# Nanobody substitutions against a Bosea HdeA/HdeB family protein

The target, an HdeA/HdeB family protein from Bosea: MRRLAAALVSLAACSSLLHAQTAAPLDQQQFATACYAWRDHVLNAVRLNSGTGVLSADDASAMNGLTEILGKRCGGDDPQRMLHLFAVVLEALSDQGYQQ

The starting nanobody binder, numbered sequentially along its chain: QVQLVESGGGLVQPGGRLRLSCAASGFTSDPLIVQWYRQSPGTERELVAAILIAFGKPDYGDSVKGRFTISRDNAKTTVYLEMNSLKPEDTATYYCSAFDSDGEYWGRGTQVTVSS

Co-folded model of the target and the binder:
């Protein structure tokens, strides 16, 4: 009885800890994966619109530089923040009538 | 070398107004995006506003939209946060953050206290 109760408490604690650990790592990994996908999307949008007269060479260079710096943070401790900043960049490109 | 210095914080009554400044120096290239964050004790840091320097495009958190305005001077060396219709919930330390082509930088913050 006490050995089964200790095992059940251990299993319940492991299950709760595993669920929290699994959800936390999976949530952060999911955000990091989305962050890299958005980085790649913004890089592609900048490339498609470079030299068209809509996106100047200087603006394309600035956007690529920003996207690279933000992308380096995707594997960090706050990929959700980087996702938000990529959304800001992409919305600005969309507002200028850039292809995506 | 790179510095972001916030100023303009203080104590203000509800419904009041403040203007925060973020002065940037030591950058080798222009900042690419400048952001304002705020944090109260015991809470997570919250994005308040951002401005993409190349296009001058602002973005705002939902809680401040319509009350706060982010802007920059023509020389792109100072970014402002105009805060109107201030509420006790706006009480926080406000931080300026920027990215350039080399990395991310943070100021030390300025305190805003909205108290009746």
């Amino acid at each position: 009885m006490r050995r089964l109760a200790a095992a059940l408490v251990s299993l319940a604690a492991c299950s709760s800890l595993l669920h929290a650990q699994t959800a936390a790592p999976l949530d952060q990994q999911q955000f990091a994966t989305a962050c890299y996908a958005w980085r790649d999307h913004v890089l592609n949008a900048v490339r498609l619109n470079s030299g068209t007269g809509v996106l100047s060479a200087d603006d394309a260079s600035a956007m690529n530089g920003l996207t690279e710096i933000l992308g380096k943070r995707c594997g960090g401790d706050d990929p959700q923040r980087m996702l938000h900043l990529f959304a800001v960049v992409l919305e600005a490109l969309s507002d200028q009538g850039y292809q995506q | 070398q790179v510095q972001l210095v916030e100023s303009g914080g203080g104590l203000v009554q509800p419904g009041g107004r403040l203007r925060l400044s973020c002065a940037a120096s030591g950058f080798t290239s222009d900042p690419l995006i400048v952001q304002w964050y705020r944090q109260s004790p015991g809470t997570e840091r919250e994005l308040v506003a951002a401005i993409l320097i190349a296009f001058g495009k602002p973005d705002y958190g939902d809680s401040v939209k319509g009350r706060f305005t982010i802007s920059r001077d023509n020389a792109k060396t100072t970014v402002y946060l105009e805060m109107n219709s201030l509420k006790p919930e706006d009480t926080a330390t406000y931080y300026c953050s920027a990215f350039d082509s080399d990395g991310e930088y943070w100021g030390r913050g300025t305190q805003v206290t909205v108290s009746s």

Nothing here was tested in the laboratory, so all structures and effects on binding are computed predictions.

1. What happens when the binder's Ile53, in CDR2, changes to Ser? Predicted affinity rises. Ile53 has no stable contact, and Ser only grazes target Ala62. However, binder Ala54 now packs against target Asp59 and Met63, and binder Leu32 against target Gly65. The smaller residue may let the loops settle closer, outweighing the lost hydrogen bonds from binder Gln35 and Ser97 to target Arg81. This mutant becomes the parent, the design on which further substitutions are made.

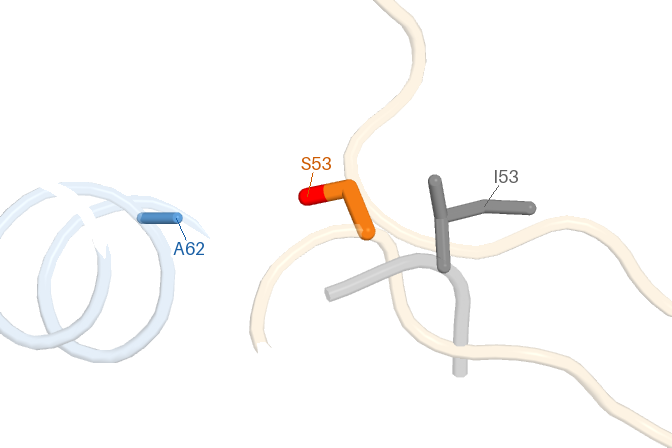
Ile53 to Ser beside target Ala62, with the old side chain gray, the new one orange and target residues blue. Dashes in these pictures mark polar contacts in a single prediction; the text goes by what most predictions agree on, which may be fewer bonds.

2. How does Phe55 to Leu, also in CDR2, fare? Computed binding goes up. Leu gives up the ring's contacts with target Leu93, Gln96 and Tyr98 but keeps those with target Leu55, Asp59, Met63 and Ala92. It adds a backbone hydrogen bond to that Asp59, while binder Leu52 reaches target Val88. Leu seems to fit this largely nonpolar patch more snugly, and is carried forward.

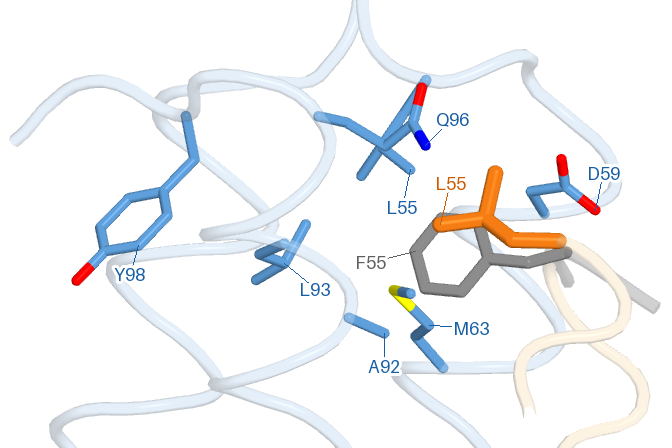
Phe55 to Leu among target Leu55, Asp59, Met63, Ala92 and Tyr98.

3. What about Leu52 to Lys, Ala54 to Val and Leu55 to Ala together in CDR2? Predicted affinity falls sharply, and no reliable pose emerges. The mutant puts a charge where Leu52 meets target Val88 and Val89, adds bulk beside target Asp59 and Met63, and shortens the binder's Leu55. Any of these could be responsible. The parent stays.

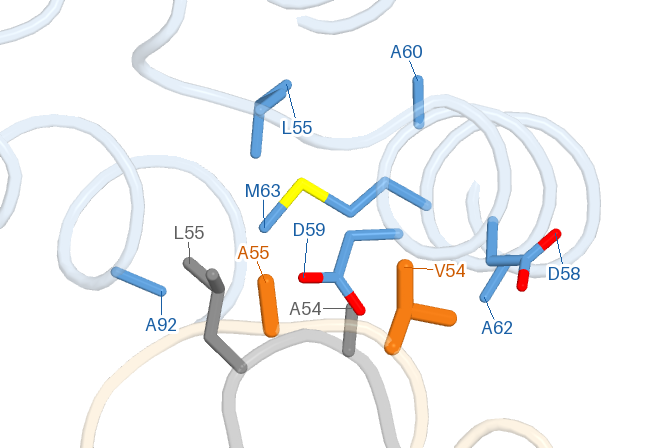
Leu55 to Ala and Ala54 to Val, laid onto the parent's pose near target Asp59, Met63 and Ala92.

4. What follows from Leu32 to Asn in CDR1, with Ser97 to Ile and Phe99 to Leu in CDR3? Computed binding goes far down, and the binder shifts. Leu32 packs on target Ala62 and Leu66, whereas Asn only brushes Leu66. Residue 99 trades target Ile69, Leu70 and Met82 for Arg73, and residue 97 loses its light touch on target Arg81. Lost hydrophobic packing is a likely cause, though no single substitution can be blamed.

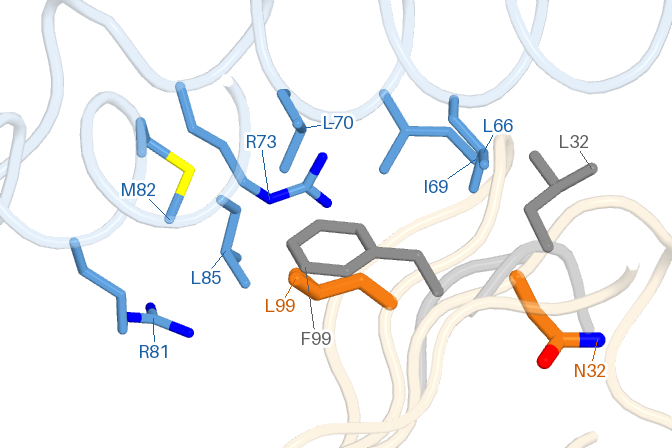
Phe99 to Leu and Leu32 to Asn with target Leu66, Ile69, Leu70, Arg73 and Met82.

5. How does CDR2 respond to Leu52 to Gly, Leu55 to Ile and Lys57 to Arg? Predicted affinity falls steeply. Ile keeps the hydrophobic character and Arg the charge, but Gly removes the side chain that meets target Val88 and Val89. Without a dependable pose, contacts cannot identify the cause.

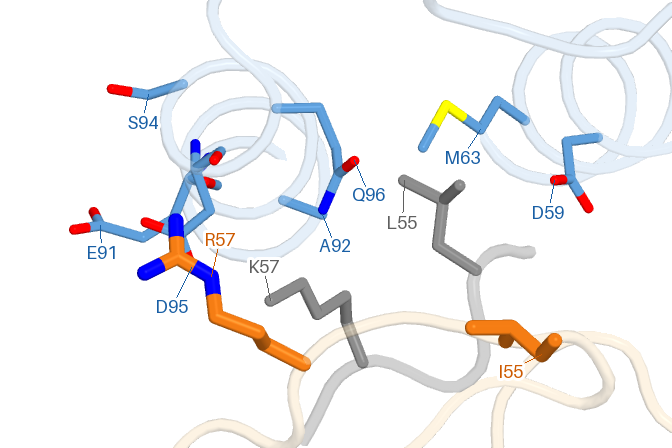
Leu55 to Ile and Lys57 to Arg, laid onto the parent's pose near target Met63, Ala92 and Asp95.

6. What does Lys57 to Met do alone? Computed binding goes down by a large margin. Lys packs on target Ala92 and forms a salt bridge with Asp95, while neutral Met reaches only Gln96. The pose moves, and binder Tyr37 stops packing on target Arg81. Met apparently offers too little to replace the charge pair, so the parent keeps Lys.

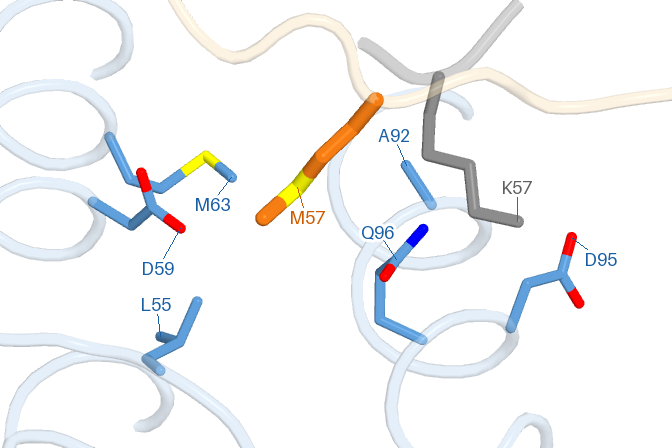
Lys57 to Met near target Ala92, Asp95 and Gln96.

7. And Lys57 to Tyr and Pro58 to Arg in CDR2, with Ser101 to Ala in CDR3? Predicted affinity rises, making this mutant the parent. Tyr gives up the salt bridge but lies along the target helix across Val88, Glu91, Ala92 and Asp95. Binder Leu55 gains target Gln96, while binder Leu52 loses target Val88. Residue 58 has no stable contact before or after, and residue 101 still just skims target Ile69. The ring is a plausible source of the gain, but the three substitutions are not separated.

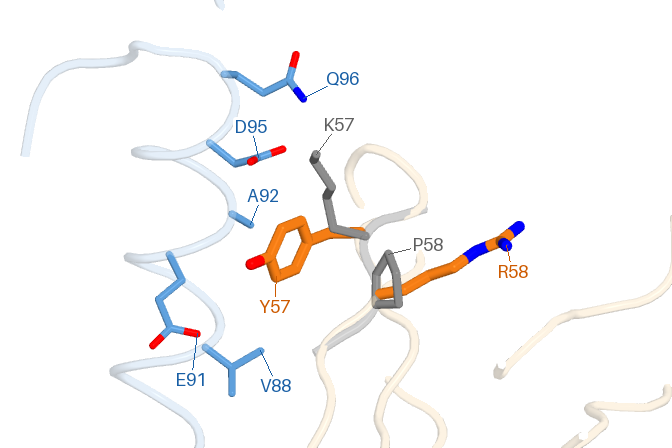
Lys57 to Tyr and Pro58 to Arg with target Val88, Glu91, Ala92 and Asp95.

8. What is the effect of Phe99 to Tyr in CDR3? Computed binding goes down. The ring keeps target Ile69 and Leu70, adds Leu66 and Arg73, and hydrogen-bonds to Arg81, but loses Met82. A hydroxyl may be costly in this mostly hydrophobic site even when it finds a partner. Phe stays.

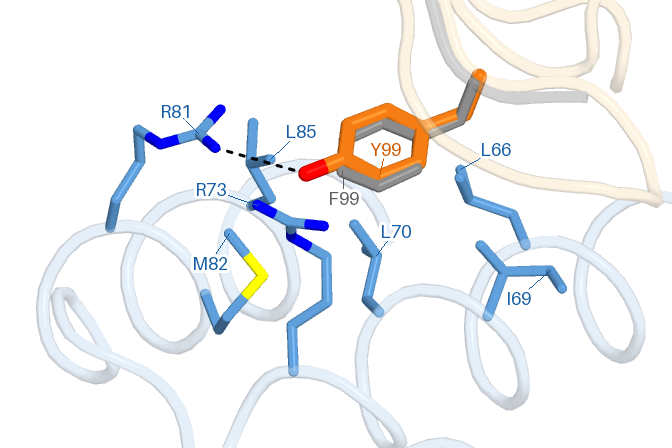
Phe99 to Tyr among target Leu66, Ile69, Leu70, Arg81 and Met82.

9. What comes of combining Leu55 to Asp, Tyr57 to Thr and Ala101 to Gly? A large fall in predicted affinity follows, with no trustworthy pose. Asp would bring negative charge beside target Asp59 and Met63, and Thr lacks the ring's reach. These two look more suspect than trimming residue 101, which hardly meets the target.

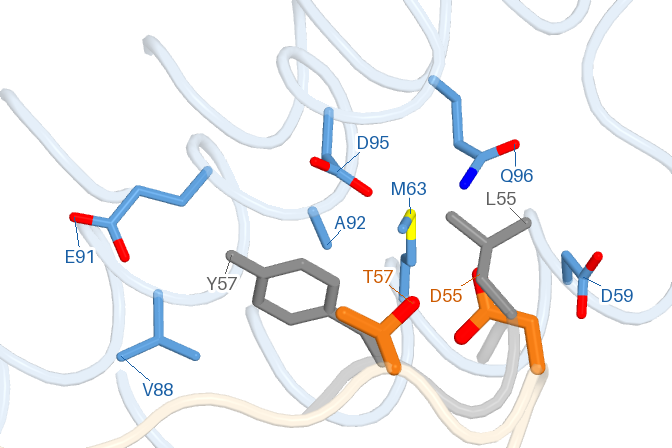
Leu55 to Asp and Tyr57 to Thr, laid onto the parent's pose near target Asp59, Met63, Ala92 and Asp95.

10. What does Tyr57 to Phe change? Computed binding holds about level. Phe covers the same target residues, Val88, Glu91, Ala92 and Asp95, suggesting that the ring matters and the hydroxyl adds little. The parent retains Tyr.

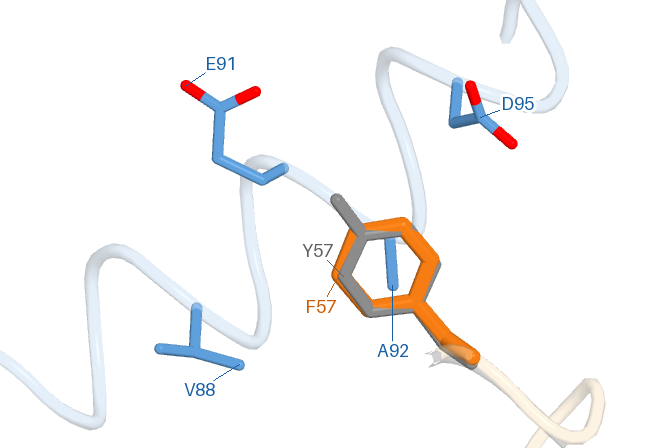
Tyr57 to Phe against target Val88, Glu91, Ala92 and Asp95.

11. How does Gly103 to Pro in CDR3 turn out? Predicted affinity falls. The residue's faint contact moves from target Ile69 to Arg73. Despite some new packing elsewhere, binder Glu104 loses its salt bridge to target Arg73, and binder Phe99 leaves target Met82. Rigid proline may bend the loop enough to displace these neighbours.

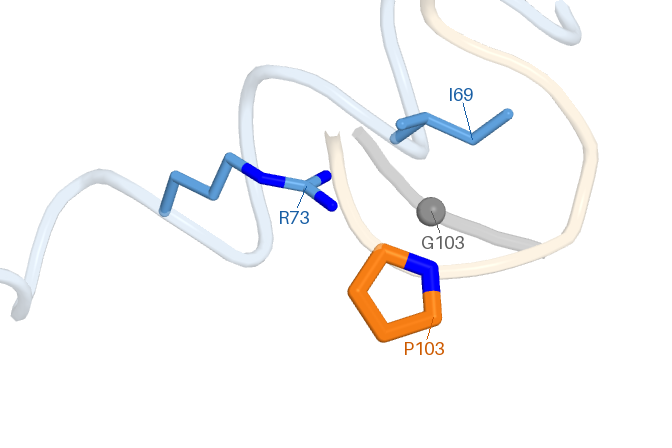
Gly103 to Pro near target Ile69 and Arg73.

12. What happens with Tyr57 to Val? Computed binding goes down a long way. Val touches only target Ala92, leaving Val88, Glu91 and Asp95, and binder Leu55 loses its own contact with Ala92. As with Met, hydrophobicity alone seems insufficient: this position appears to need a broad ring or a salt bridge.

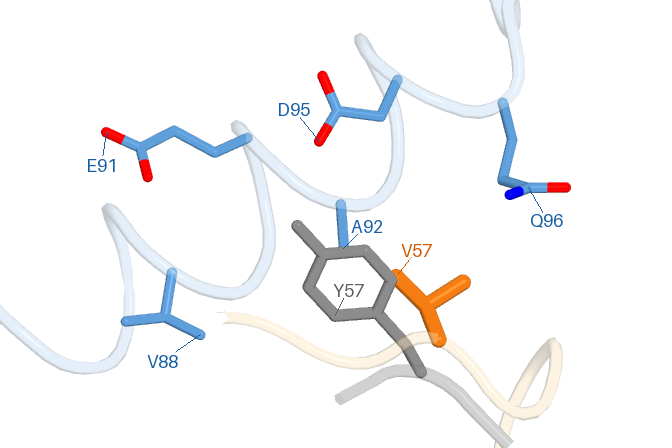
Tyr57 to Val with target Val88, Glu91, Ala92 and Asp95.

13. What about the binder's Leu55 to Gly? Predicted affinity falls heavily. The backbone hydrogen bond to target Asp59 survives, but packing against target Leu55, Asp59, Met63, Ala92 and Gln96 disappears. This single substitution points to the side chain as an anchor.

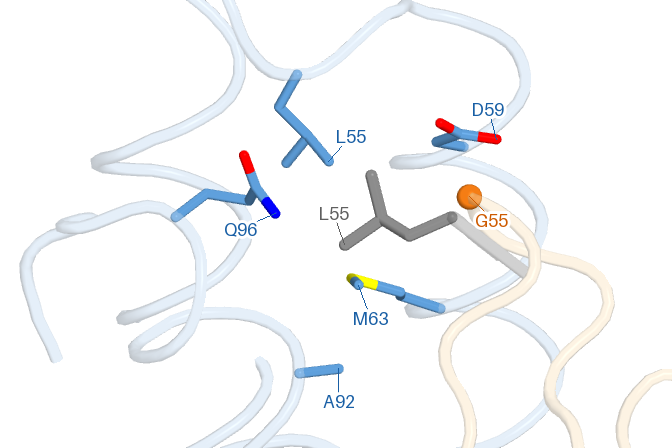
Leu55 to Gly among target Leu55, Asp59, Met63, Ala92 and Gln96.

14. How do Leu52 to Asn, Tyr57 to Thr and Asp100 to Ala fare together? Computed binding goes far down, and the placement becomes uncertain. Small polar residues replace the Leu on target Val89 and the ring along the same helix, probably weakening the packing. Binder Asp100, in CDR3, only skims target Ile69 in the parent, and its share of the loss is unknown.

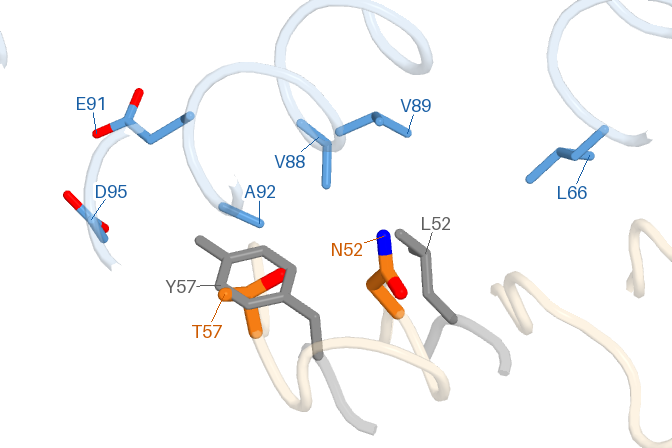
Tyr57 to Thr and Leu52 to Asn with target Val88, Val89, Glu91, Ala92 and Asp95.

15. What results from Leu52 to Val, Ser53 to Thr and, in CDR3, Glu104 to Asp? Predicted affinity falls markedly, and the binder repositions. Val loses target Val89, and Thr loses Ser's light contacts with target Asp59 and Ala62. Glu forms salt bridges to target Arg73 and Arg81, but the shorter Asp holds only Arg81. Each substitution is chemically modest, yet together they seem to spoil the fit.

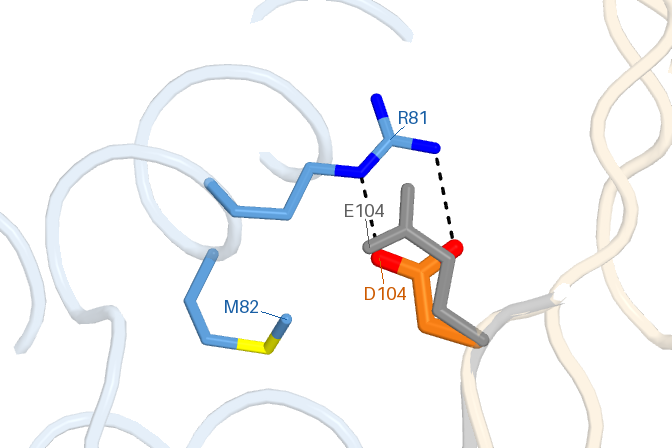
Glu104 to Asp near target Arg81 and Met82, with the parent laid onto the mutant's pose.

16. What does Leu52 to Val do by itself? Computed binding goes down, though less than in the preceding mutant. Val only grazes target Leu66 and Val88, and seems too short to reach Val89 as Leu does. The parent stays.

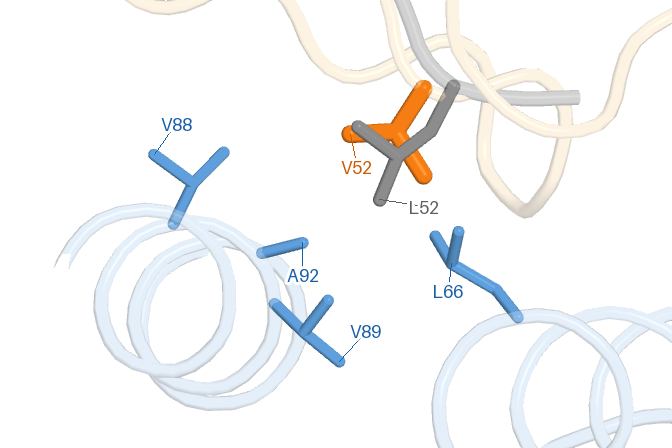
Leu52 to Val among target Leu66, Val88, Val89 and Ala92.

The best design overall is mutant 7, which carries Ile53 to Ser, Phe55 to Leu, Lys57 to Tyr, Pro58 to Arg and Ser101 to Ala. Its interface is modelled with confidence, and its predicted affinity is far above that of the starting nanobody.

Its sequence is: QVQLVESGGGLVQPGGRLRLSCAASGFTSDPLIVQWYRQSPGTERELVAAILSALGYRDYGDSVKGRFTISRDNAKTTVYLEMNSLKPEDTATYYCSAFDADGEYWGRGTQVTVSS

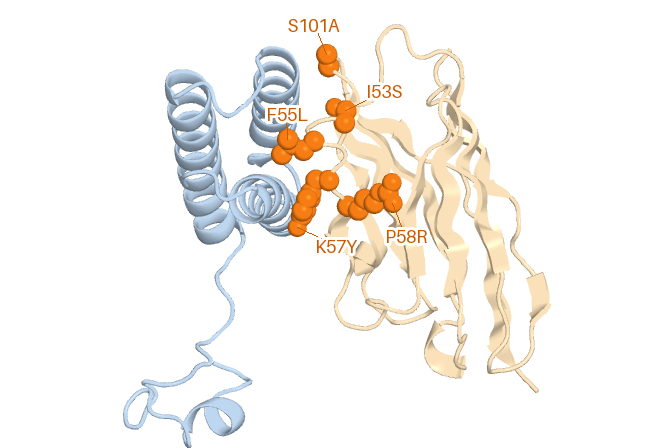
The final complex, with the target pale blue, the binder pale orange and side chains that differ from the start as orange spheres.

Against this target, the predictions favor well-fitted hydrophobic side chains on its helices. In CDR2 they favor Leu55 against target Met63 and Ala92, Leu52 reaching target Val89, a small Ser at 53, and Tyr or Phe at 57 spanning target Val88 to Asp95. In CDR3 they prefer Phe99 on target Ile69, Leu70 and Met82. Binder Leu32 on target Leu66, Tyr37 on target Arg81, and Glu104 bridging target Arg73 and Arg81 also support the modelled interface, though none is varied alone. The predictions argue against shrinking binder residues 52, 55 or 57, removing the salt bridge at 57 without supplying a ring, adding a hydroxyl at 99, and placing proline at 103.